# Designing a nanobody against a rubrerythrin diiron-binding protein

The target is a rubrerythrin diiron-binding domain-containing protein from Bacillota.

Target sequence: MRRLTQKDLMNNAFKLAVEREERYTSKYFYWSKRVRDKDLTALFGDFAVASRSRVAKIKQEMNKFNIK

Starting nanobody, numbered sequentially along the chain: QVQLVESGGGLVQAGGSLRLSCAASGFLYEVYIMAWYRQAPGKEREWVAAISVAHGTTRYADSVKGRFTISRDNAKNTVYLQMNSLKPEDTAVYYCNVLEEDPGDDLEEYWGQGTQVTVSA

This is the structural model for those sequences.
Amino acid sequence: MRRLTQKDLMNNAFKLAVEREERYTSKYFYWSKRVRDKDLTALFGDFAVASRSRVAKIKQEMNKFNIK
Amino acid sequence: QVQLVESGGGLVQAGGSLRLSCAASGFLYEVYIMAWYRQAPGKEREWVAAISVAHGTTRYADSVKGRFTISRDNAKNTVYLQMNSLKPEDTAVYYCNVLEEDPGDDLEEYWGQGTQVTVSA
């Protein structure tokens, strides 16, 4: 069994983080449109926008490390 | 069964501090938001603070911004509310609230029993 390099571990971590954050972005937007409570609508919406911004930030960091 | 247990409430003088804790037990699938609400006698329950489980982003009601801090311990499914510069108008029962999506893709909302905070002048 070949050992994973430090770069392999970093690549996997970034890809998993993007996938996780993209899923949360979708779920937060989804629930922001379905909940009835005004405070919850605002919270899910705010958190969806924050999560989307984090996806962009993670992808920007991946580009710095030449990760696709 | 999911259970939320709040603790840390009590009697404190104006200007003082308290730290509330909320521990979640039972099986939680995918938590989206952990929050604190409060209800003073004769008033409607109002939202106080919330934290995103995904990334730790926080939001606060205007009445507590700058004085209260919400945080969580990722390893323990525990959420905290640090309350500083307390005022008599902060007197209320404080409730922990957790929002999750269960395996059936339904949003589930859990509430604790509440912990009393009383701020004397």
């Amino acid at each position: 069994m070949r050992r994973l390099t430090q770069k392999d571990l970093m690549n996997n971590a970034f890809k998993l983080a993007v996938e996780r954050e993209e899923r949360y972005t979708s779920k937060y937007f989804y629930w922001s449109k379905r909940v009835r409570d005004k405070d919850l609508t605002a919270l899910f919406g705010d958190f969806a926008v924050a999560s989307r911004s984090r996806v962009a930030k993670i992808k920007q960091e991946m580009n710095k490390f030449n990760i696709k | 069964q999911v259970q939320l247990v709040e603790s840390g409430g009590g009697l404190v003088q104006a200007g003082g501090s308290l730290r509330l804790s909320c521990a979640a037990s039972g099986f939680l699938y995918e938590v989206y938001i952990m929050a604190w609400y409060r209800q003073a006698p004769g008033k409607e329950r109002e939202w106080v603070a919330a934290i995103s489980v995904a990334h730790g982003t926080t939001r606060y009601a205007d009445s507590v911004k700058g004085r209260f801090t919400i945080s969580r311990d990722n390893a323990k499914n525990t959420v905290y509310l640090q309350m500083n510069s307390l005022k008599p108008e902060d007197t209320a029962v404080y409730y922990c609230n957790v929002l999750e999506e269960d395996p059936g893709d339904d949003l589930e909302e859990y509430w604790g029993q509440g912990t009393q905070v009383t701020v004397s002048a």

Every structure and binding outcome described here comes from computational prediction, not from measurement.

## Across the binding loops

What happens when the starting design receives I33R+R59K+D105G?

The binder's Ile33, in CDR1, lies against target Phe44 and Phe47. Arg59, in CDR2, contacts Leu43 and Phe47 and forms a salt bridge with Asp46, while Asp105, in CDR3, grazes Lys27 and Trp31. The combination is expected to reduce affinity greatly and is dropped. No reliable pose emerges. Burying arginine against phenylalanines is a plausible cause, but the mutations are not tested separately.

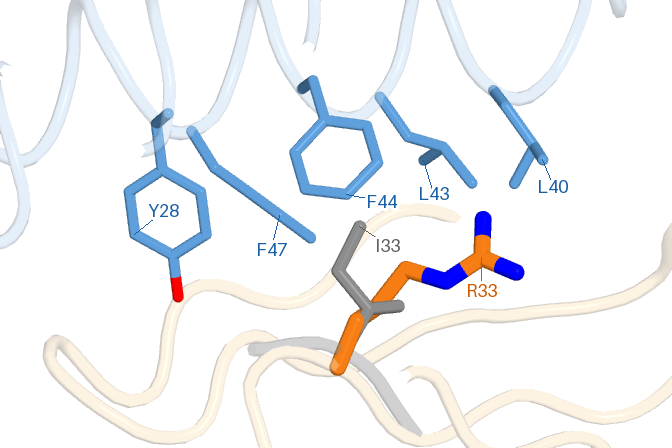
I33R overlaid on the earlier pose, with the old side chain gray, the new one orange, and target residues including Phe44 and Phe47 blue. Throughout, dashed lines are the polar contacts of just the one model drawn; the text goes by what most predictions agree on, which may be fewer bonds.

How does E30V+D105N+D106G compare?

The binder's Glu30, in CDR1, forms a salt bridge with target Arg23, whereas Asp105 and Asp106 only skim the area around target Trp31. This set is expected to enhance affinity and becomes the running best. Val30 settles against target Tyr24, Asn105 has no steady contact, and Gly106 still brushes Trp31. The binder's Glu101 also gains a hydrogen bond to Trp31. New nonpolar packing or the shedding of peripheral negative charge may help, though no single mutation can take the credit.

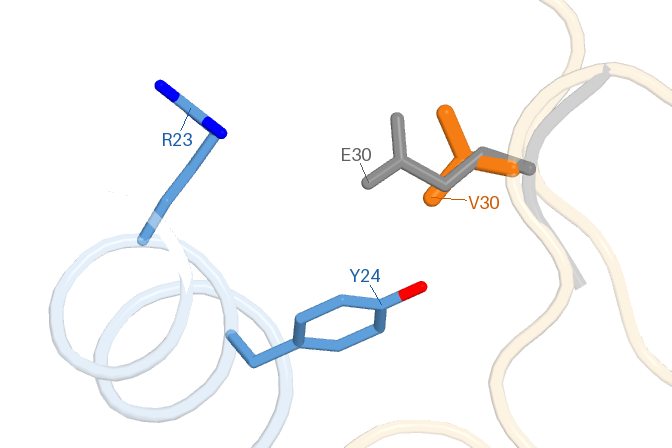
E30V beside target Arg23 and Tyr24.

## The tip of CDR2

What does H55R do?

The binder's His55 rests on target Ala50, Ser51 and Arg54, and hydrogen bonds to the backbone of Ser51. A steep reduction in affinity is expected, so histidine stays. The variant cannot be placed with confidence, perhaps because a long, positive side chain is repelled by the target's Arg54.

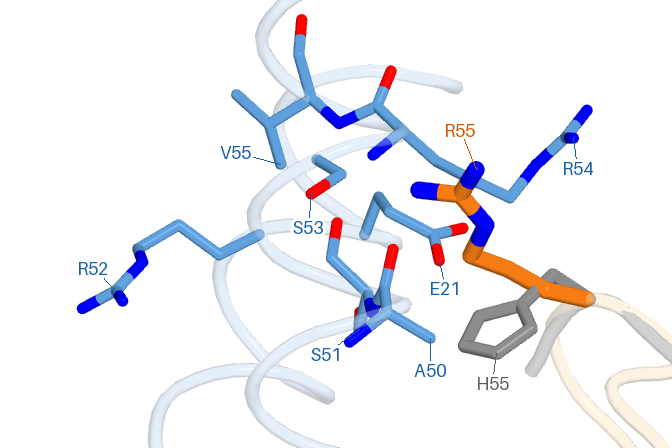
H55R overlaid on the earlier pose, near target Ala50, Ser51 and Arg54.

And A54G, next door?

The binder's Ala54 nestles against target Tyr24 and Tyr28, with its backbone hydrogen bonded to Arg20 and Tyr28. Affinity is expected to stay about the same, and the running best keeps alanine. Gly54 only grazes target Arg20, Glu21, Tyr24 and Tyr28, and the binder's His55 and Glu101 give up some contacts too. These losses do not explain the even result.

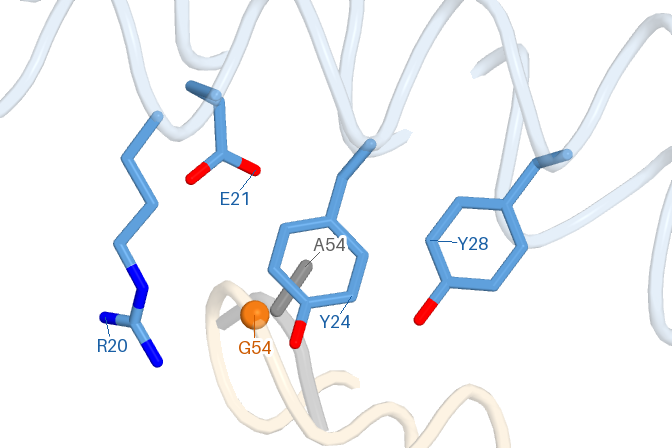
A54G among target Arg20, Glu21, Tyr24 and Tyr28.

## Around the target's Tyr24, Lys27 and Trp31

What follows from Y32L?

The binder's Tyr32, in CDR1, sits among target Tyr24, Lys27, Tyr28, Trp31 and Phe44, and its backbone hydrogen bonds to Tyr28. The mutation is expected to enhance affinity and joins the running best. Leu32 retains all these contacts except Trp31, and the binder's Val30 now reaches Lys27. A more compact hydrophobic side chain probably fits this aromatic pocket more comfortably, letting the loop settle.

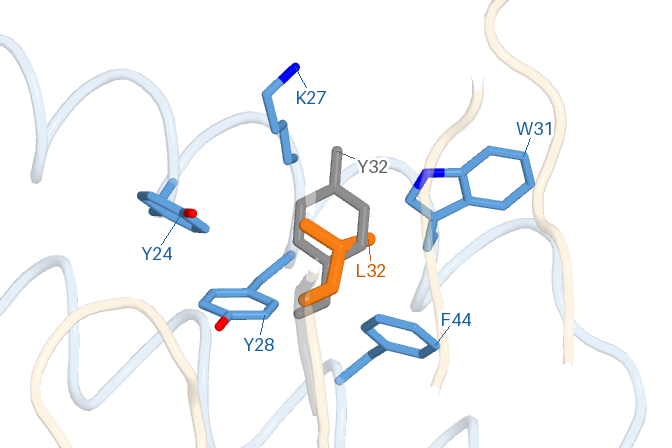
Y32L among target Tyr24, Lys27, Tyr28, Trp31 and Phe44.

What is the effect of E101F?

The binder's Glu101, in CDR3, lies against target Lys27 and Trp31, making a salt bridge with the lysine and a hydrogen bond with the tryptophan. Phenylalanine is expected to reduce affinity sharply and is set aside. The prediction finds no dependable pose. An aromatic ring cannot replace either polar interaction, which suggests that the carboxylate matters more than added hydrophobic surface.

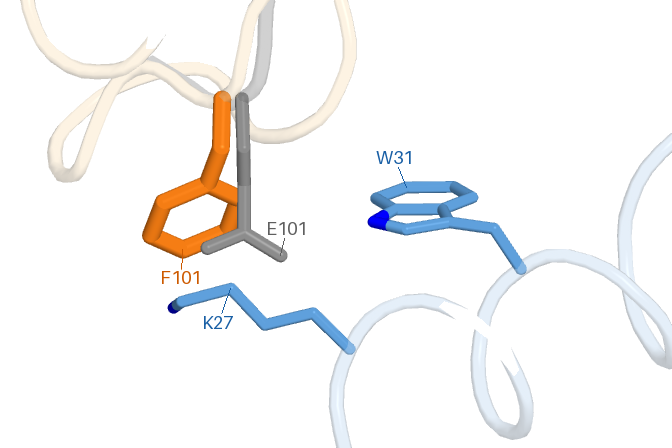
E101F overlaid on the earlier pose, with target Lys27 and Trp31.

## CDR2 and the central hydrophobic patch

How does the design respond to A54F?

The binder's Ala54 still touches target Tyr24 and Tyr28, with backbone hydrogen bonds to Arg20 and Tyr28. Here affinity is expected to fall, and alanine remains. Phe54 leans on target Arg20, Glu21 and Tyr24, but the backbone bonds are gone. Since glycine also loses them without a penalty, the likelier problem is bulk in a tight space.

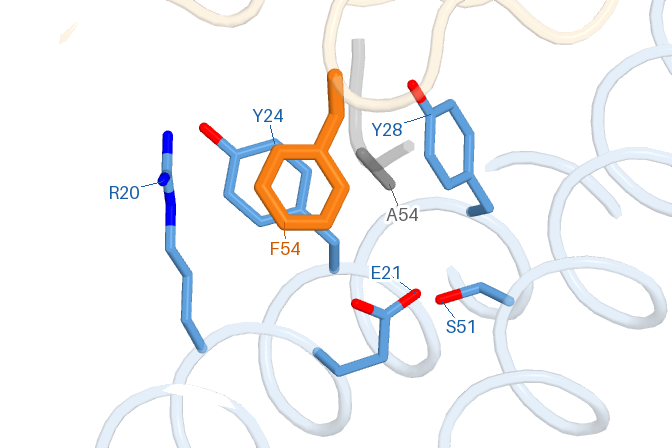
A54F near target Arg20, Glu21, Tyr24 and Tyr28.

What about L99M?

The binder's Leu99, in CDR3, covers target Leu40 and Phe44. Little change in affinity is expected, so leucine is retained. Met99 meets the same residues, suggesting that either medium-sized nonpolar side chain can serve this patch.

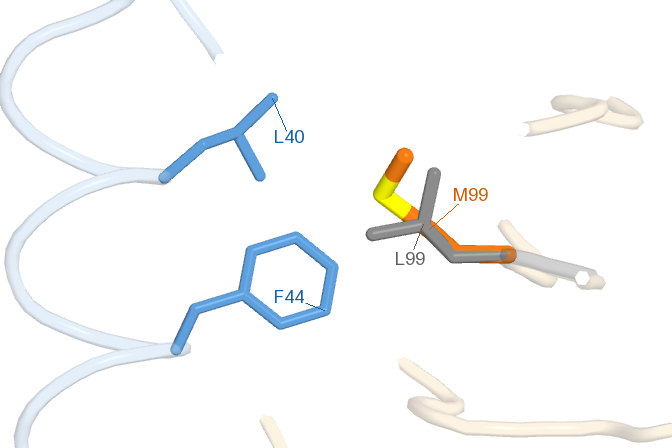
L99M against target Leu40 and Phe44.

Where does R59S lead?

The binder's Arg59 stretches across target Leu43 and Phe47 and pairs with Asp46. Serine is expected to reduce affinity substantially and is not adopted. Ser59 hardly reaches Leu43, and the binder's His55 loses touch with target Ser51. The short side chain probably fails to replace both functions of arginine, whose stem covers hydrophobic surface while its tip forms the salt bridge.

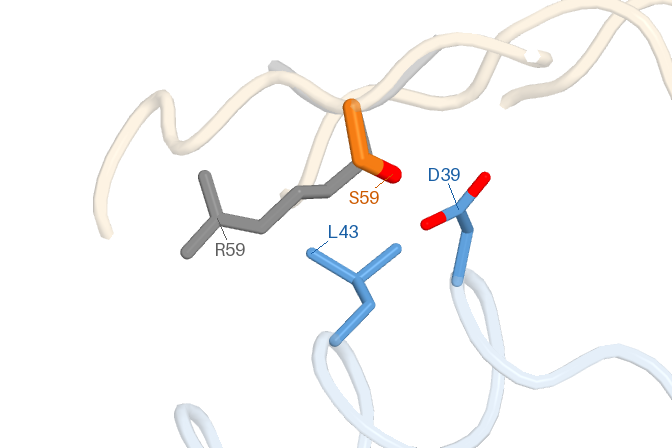
R59S near target Asp39 and Leu43, with the old binder overlaid on the new pose.

What difference does H55Y make?

In the running best, the binder's His55 contacts target Ala50, Ser51 and Arg54. Tyrosine is expected to leave affinity roughly unchanged and is not carried forward. Tyr55 touches only Arg54. Packing a neutral ring against that arginine may offset the lost contacts.

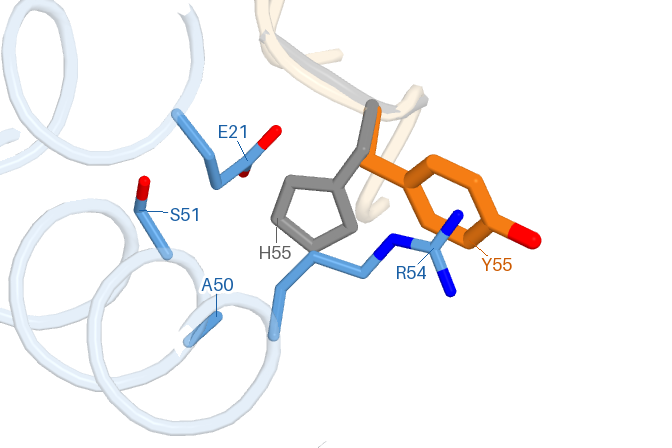
H55Y with target Glu21, Ala50, Ser51 and Arg54.

## CDR1 and CDR2 around the target's Tyr28

How does L32E fare?

The binder's Leu32 fills the space between target Tyr24, Lys27, Tyr28 and Phe44, with a backbone hydrogen bond to Tyr28. A large reduction in affinity is expected, and leucine stays. Glu32 forms a salt bridge with Lys27 and touches Trp31 but abandons the other pocket contacts. The binder's His55 finds new partners, while its Val30, Trp47 and Ala50 lose packing. The new charge pair apparently cannot repay the loss of a hydrophobic anchor.

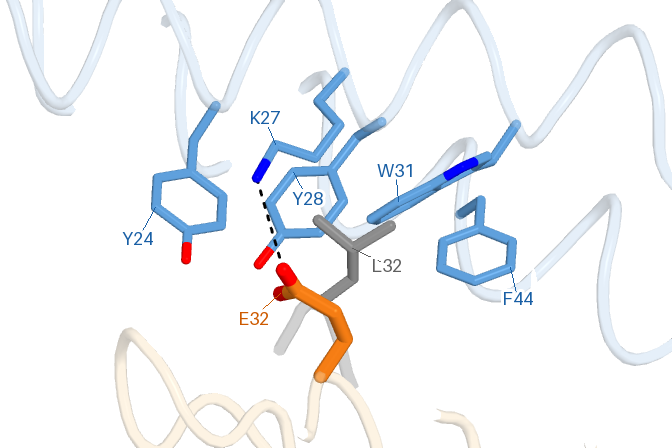
L32E with target Tyr24, Lys27, Tyr28, Trp31 and Phe44.

What comes of H55T?

The binder's His55 again starts out against target Ala50, Ser51 and Arg54. This round is expected to enhance affinity, and threonine enters the running best. Thr55 keeps Ser51 and Arg54, and the binder's Ser52 gains a hydrogen bond to target Tyr28. A small, neutral side chain may let CDR2 seat itself better.

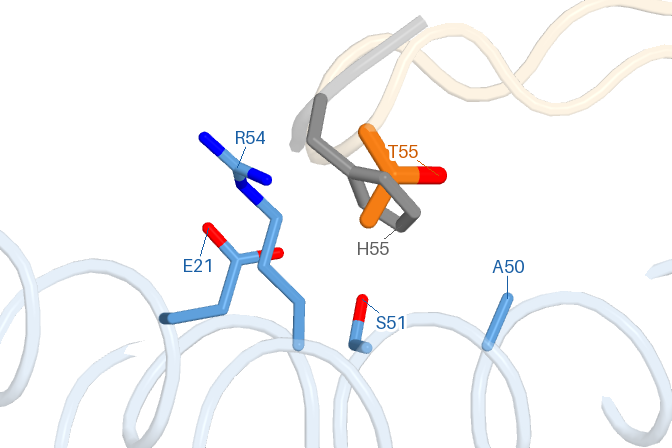
H55T with target Glu21, Ala50, Ser51 and Arg54.

How does V30Y affect the design?

The binder's Val30 lies on target Tyr24 and Lys27. No appreciable shift in affinity is expected, so valine remains. Tyr30 preserves that packing and adds a hydrogen bond to target Arg23, while the backbone of binder Ala54 bonds to target Arg54. The extra bonds bring no evident benefit, possibly because water competes for these partners.

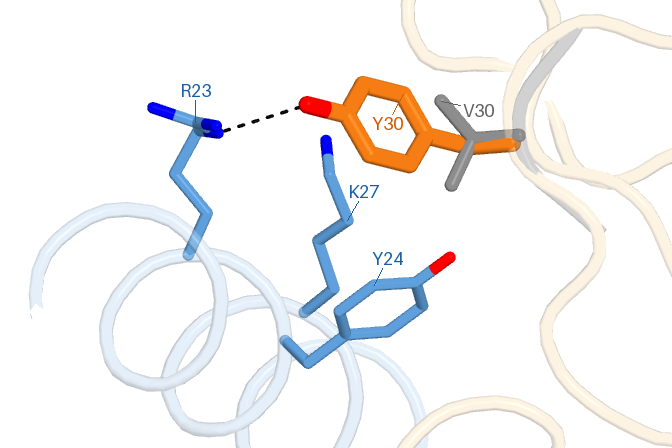
V30Y beside target Arg23, Tyr24 and Lys27.

## Along the target's Phe47

What happens with T57S?

The binder's Thr57, in CDR2, touches target Phe47 and Ala50. Affinity is expected to hold about steady, and threonine is kept. Ser57 retains Phe47 but loses Ala50, and the backbone of binder Ala54 gains a hydrogen bond to target Arg54. The threonine methyl group seems to contribute little.

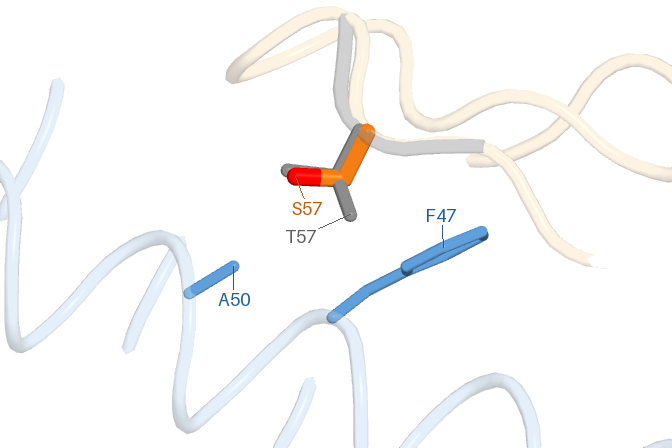
T57S next to target Phe47 and Ala50.

And with R59L?

The binder's Arg59 lies along target Leu43, Asp46 and Phe47, forming its salt bridge with Asp46. Leucine is expected to reduce affinity severely and is discarded. Leu59 touches Asp46 and Phe47 but cannot pair with the acid. Although binder Thr57 gains a hydrogen bond to target Arg54, both Val30 and Leu32 in CDR1 lose packing. Together with the serine round, this suggests that position 59 needs reach and positive charge as well as nonpolar surface.

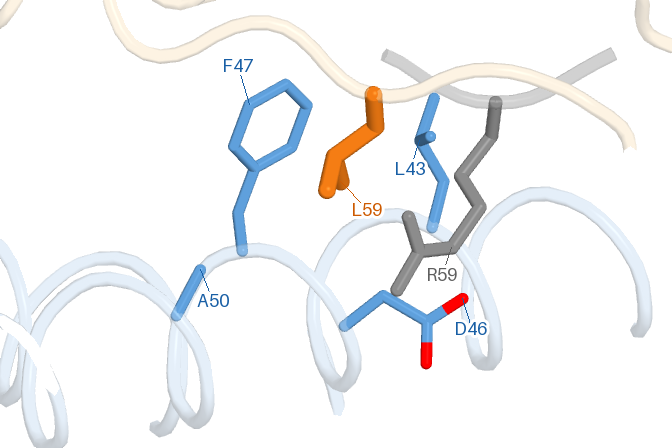
R59L with target Leu43, Asp46, Phe47 and Ala50.

## CDR3 and CDR2 at the target's polar groups

What does E101K bring?

The binder's Glu101 holds target Lys27 through packing and a salt bridge, and hydrogen bonds to Trp31. Expected affinity drops steeply, so glutamate stays. No trustworthy pose is obtained. Lysine would set one positive charge against another and, like phenylalanine, removes the carboxylate that seems to secure this loop.

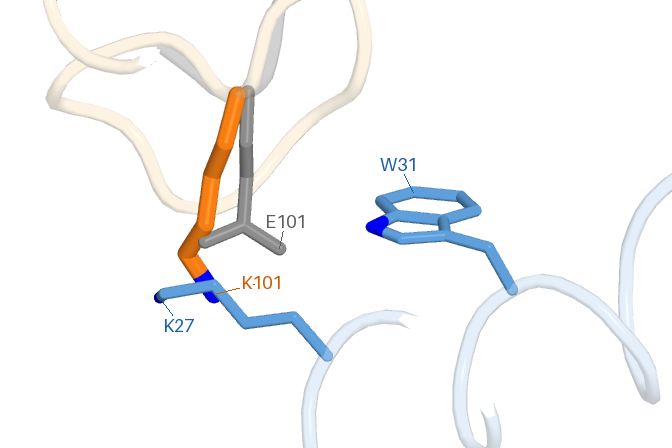
E101K overlaid on the earlier pose, with target Lys27 and Trp31.

How does S52T turn out?

The binder's Ser52, in CDR2, hydrogen bonds to target Tyr28 and rests on Phe47. The mutation is expected to reduce affinity and is left out. Thr52 still meets Phe47 but loses the hydrogen bond, and the binder's Val30 and Leu32 shed contacts. The added methyl group may turn the hydroxyl away and nudge CDR1 out of place.

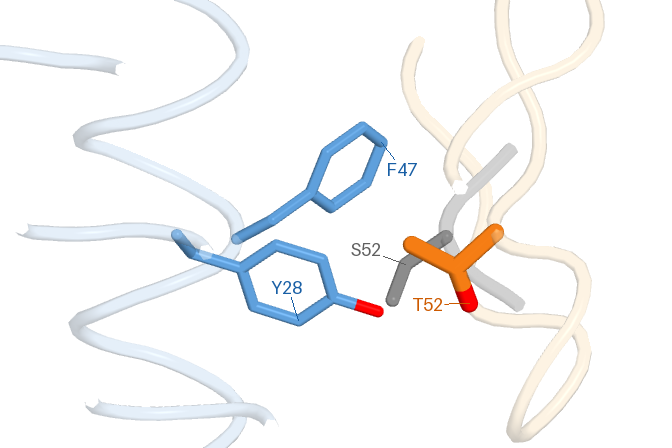
S52T with target Tyr28 and Phe47.

What is the result of A54V+N105S+L107V?

The binder's Ala54 packs against target Tyr24 and Tyr28, with backbone bonds to Arg20 and Tyr28. In CDR3, Asn105 skims target Tyr30 and Trp31, and Leu107 covers Trp31 and Phe44. Together the mutations are expected to reduce affinity greatly, and none is kept. Val54 touches target Arg20, Glu21, Tyr24 and Tyr28 without the backbone bonds, Ser105 has no steady contact, and Val107 keeps leucine's partners. The binder's Glu101 gains packing on Trp31, while Leu32 loses Tyr24. Crowding at position 54 would agree with A54F, but the blame cannot be assigned to one mutation.

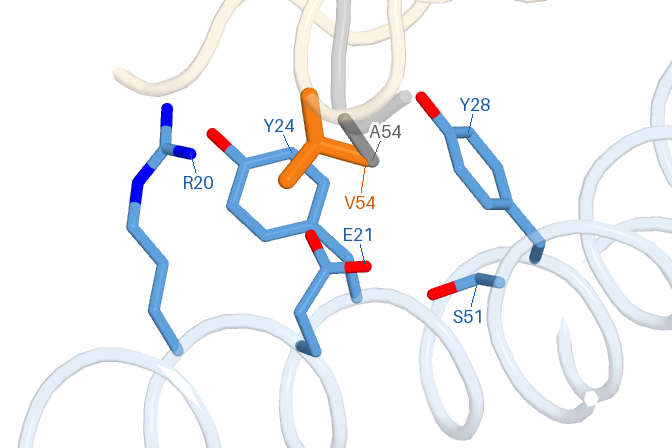
A54V among target Arg20, Glu21, Tyr24 and Tyr28.

## The whole interface

The best design overall carries E30V+Y32L+H55T+D105N+D106G. It has a confidently predicted interface, and these mutations are expected to enhance affinity greatly over the start.

Final sequence: QVQLVESGGGLVQAGGSLRLSCAASGFLYVVLIMAWYRQAPGKEREWVAAISVATGTTRYADSVKGRFTISRDNAKNTVYLQMNSLKPEDTAVYYCNVLEEDPGNGLEEYWGQGTQVTVSA

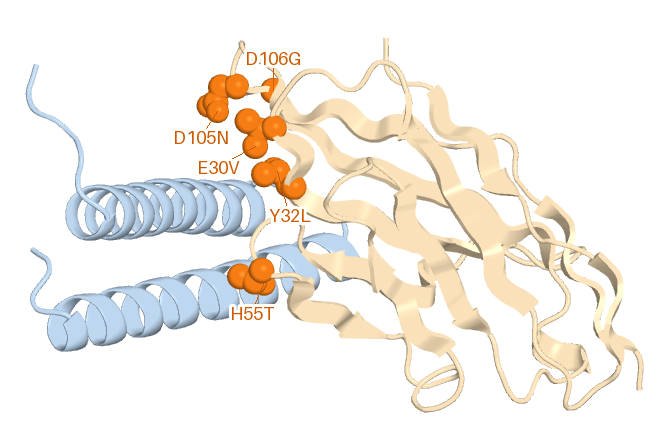
The final complex, with the target pale blue, the binder pale orange and the side chains that differ from the start shown as orange spheres.

What does this target want from a binder?

The predictions favor nonpolar cover for a helical face rich in aromatic residues. Leucine at binder position 32 suits the pocket formed by target Tyr24, Lys27, Tyr28 and Phe44, with valine or tyrosine nearby at 30. The binder's Ile33, Ala50, Leu99, Leu107 and framework Trp47 cover the surface spanning target Trp31, Leu40, Leu43, Phe44 and Phe47, although of these only position 99 is tested alone.

They also favor keeping the charge pairs that flank this surface: binder Arg59 with target Asp46, and binder Glu101 with target Lys27. The tip of CDR2 does best with small residues, namely serine at 52 to bond with target Tyr28, alanine or glycine at 54, and threonine at 55. Position 57 accepts threonine or serine.

The changes to avoid, according to the predictions, are an acid at 32, branching at 52, bulk at 54, arginine at 55, and loss of the charge at 59 or 101.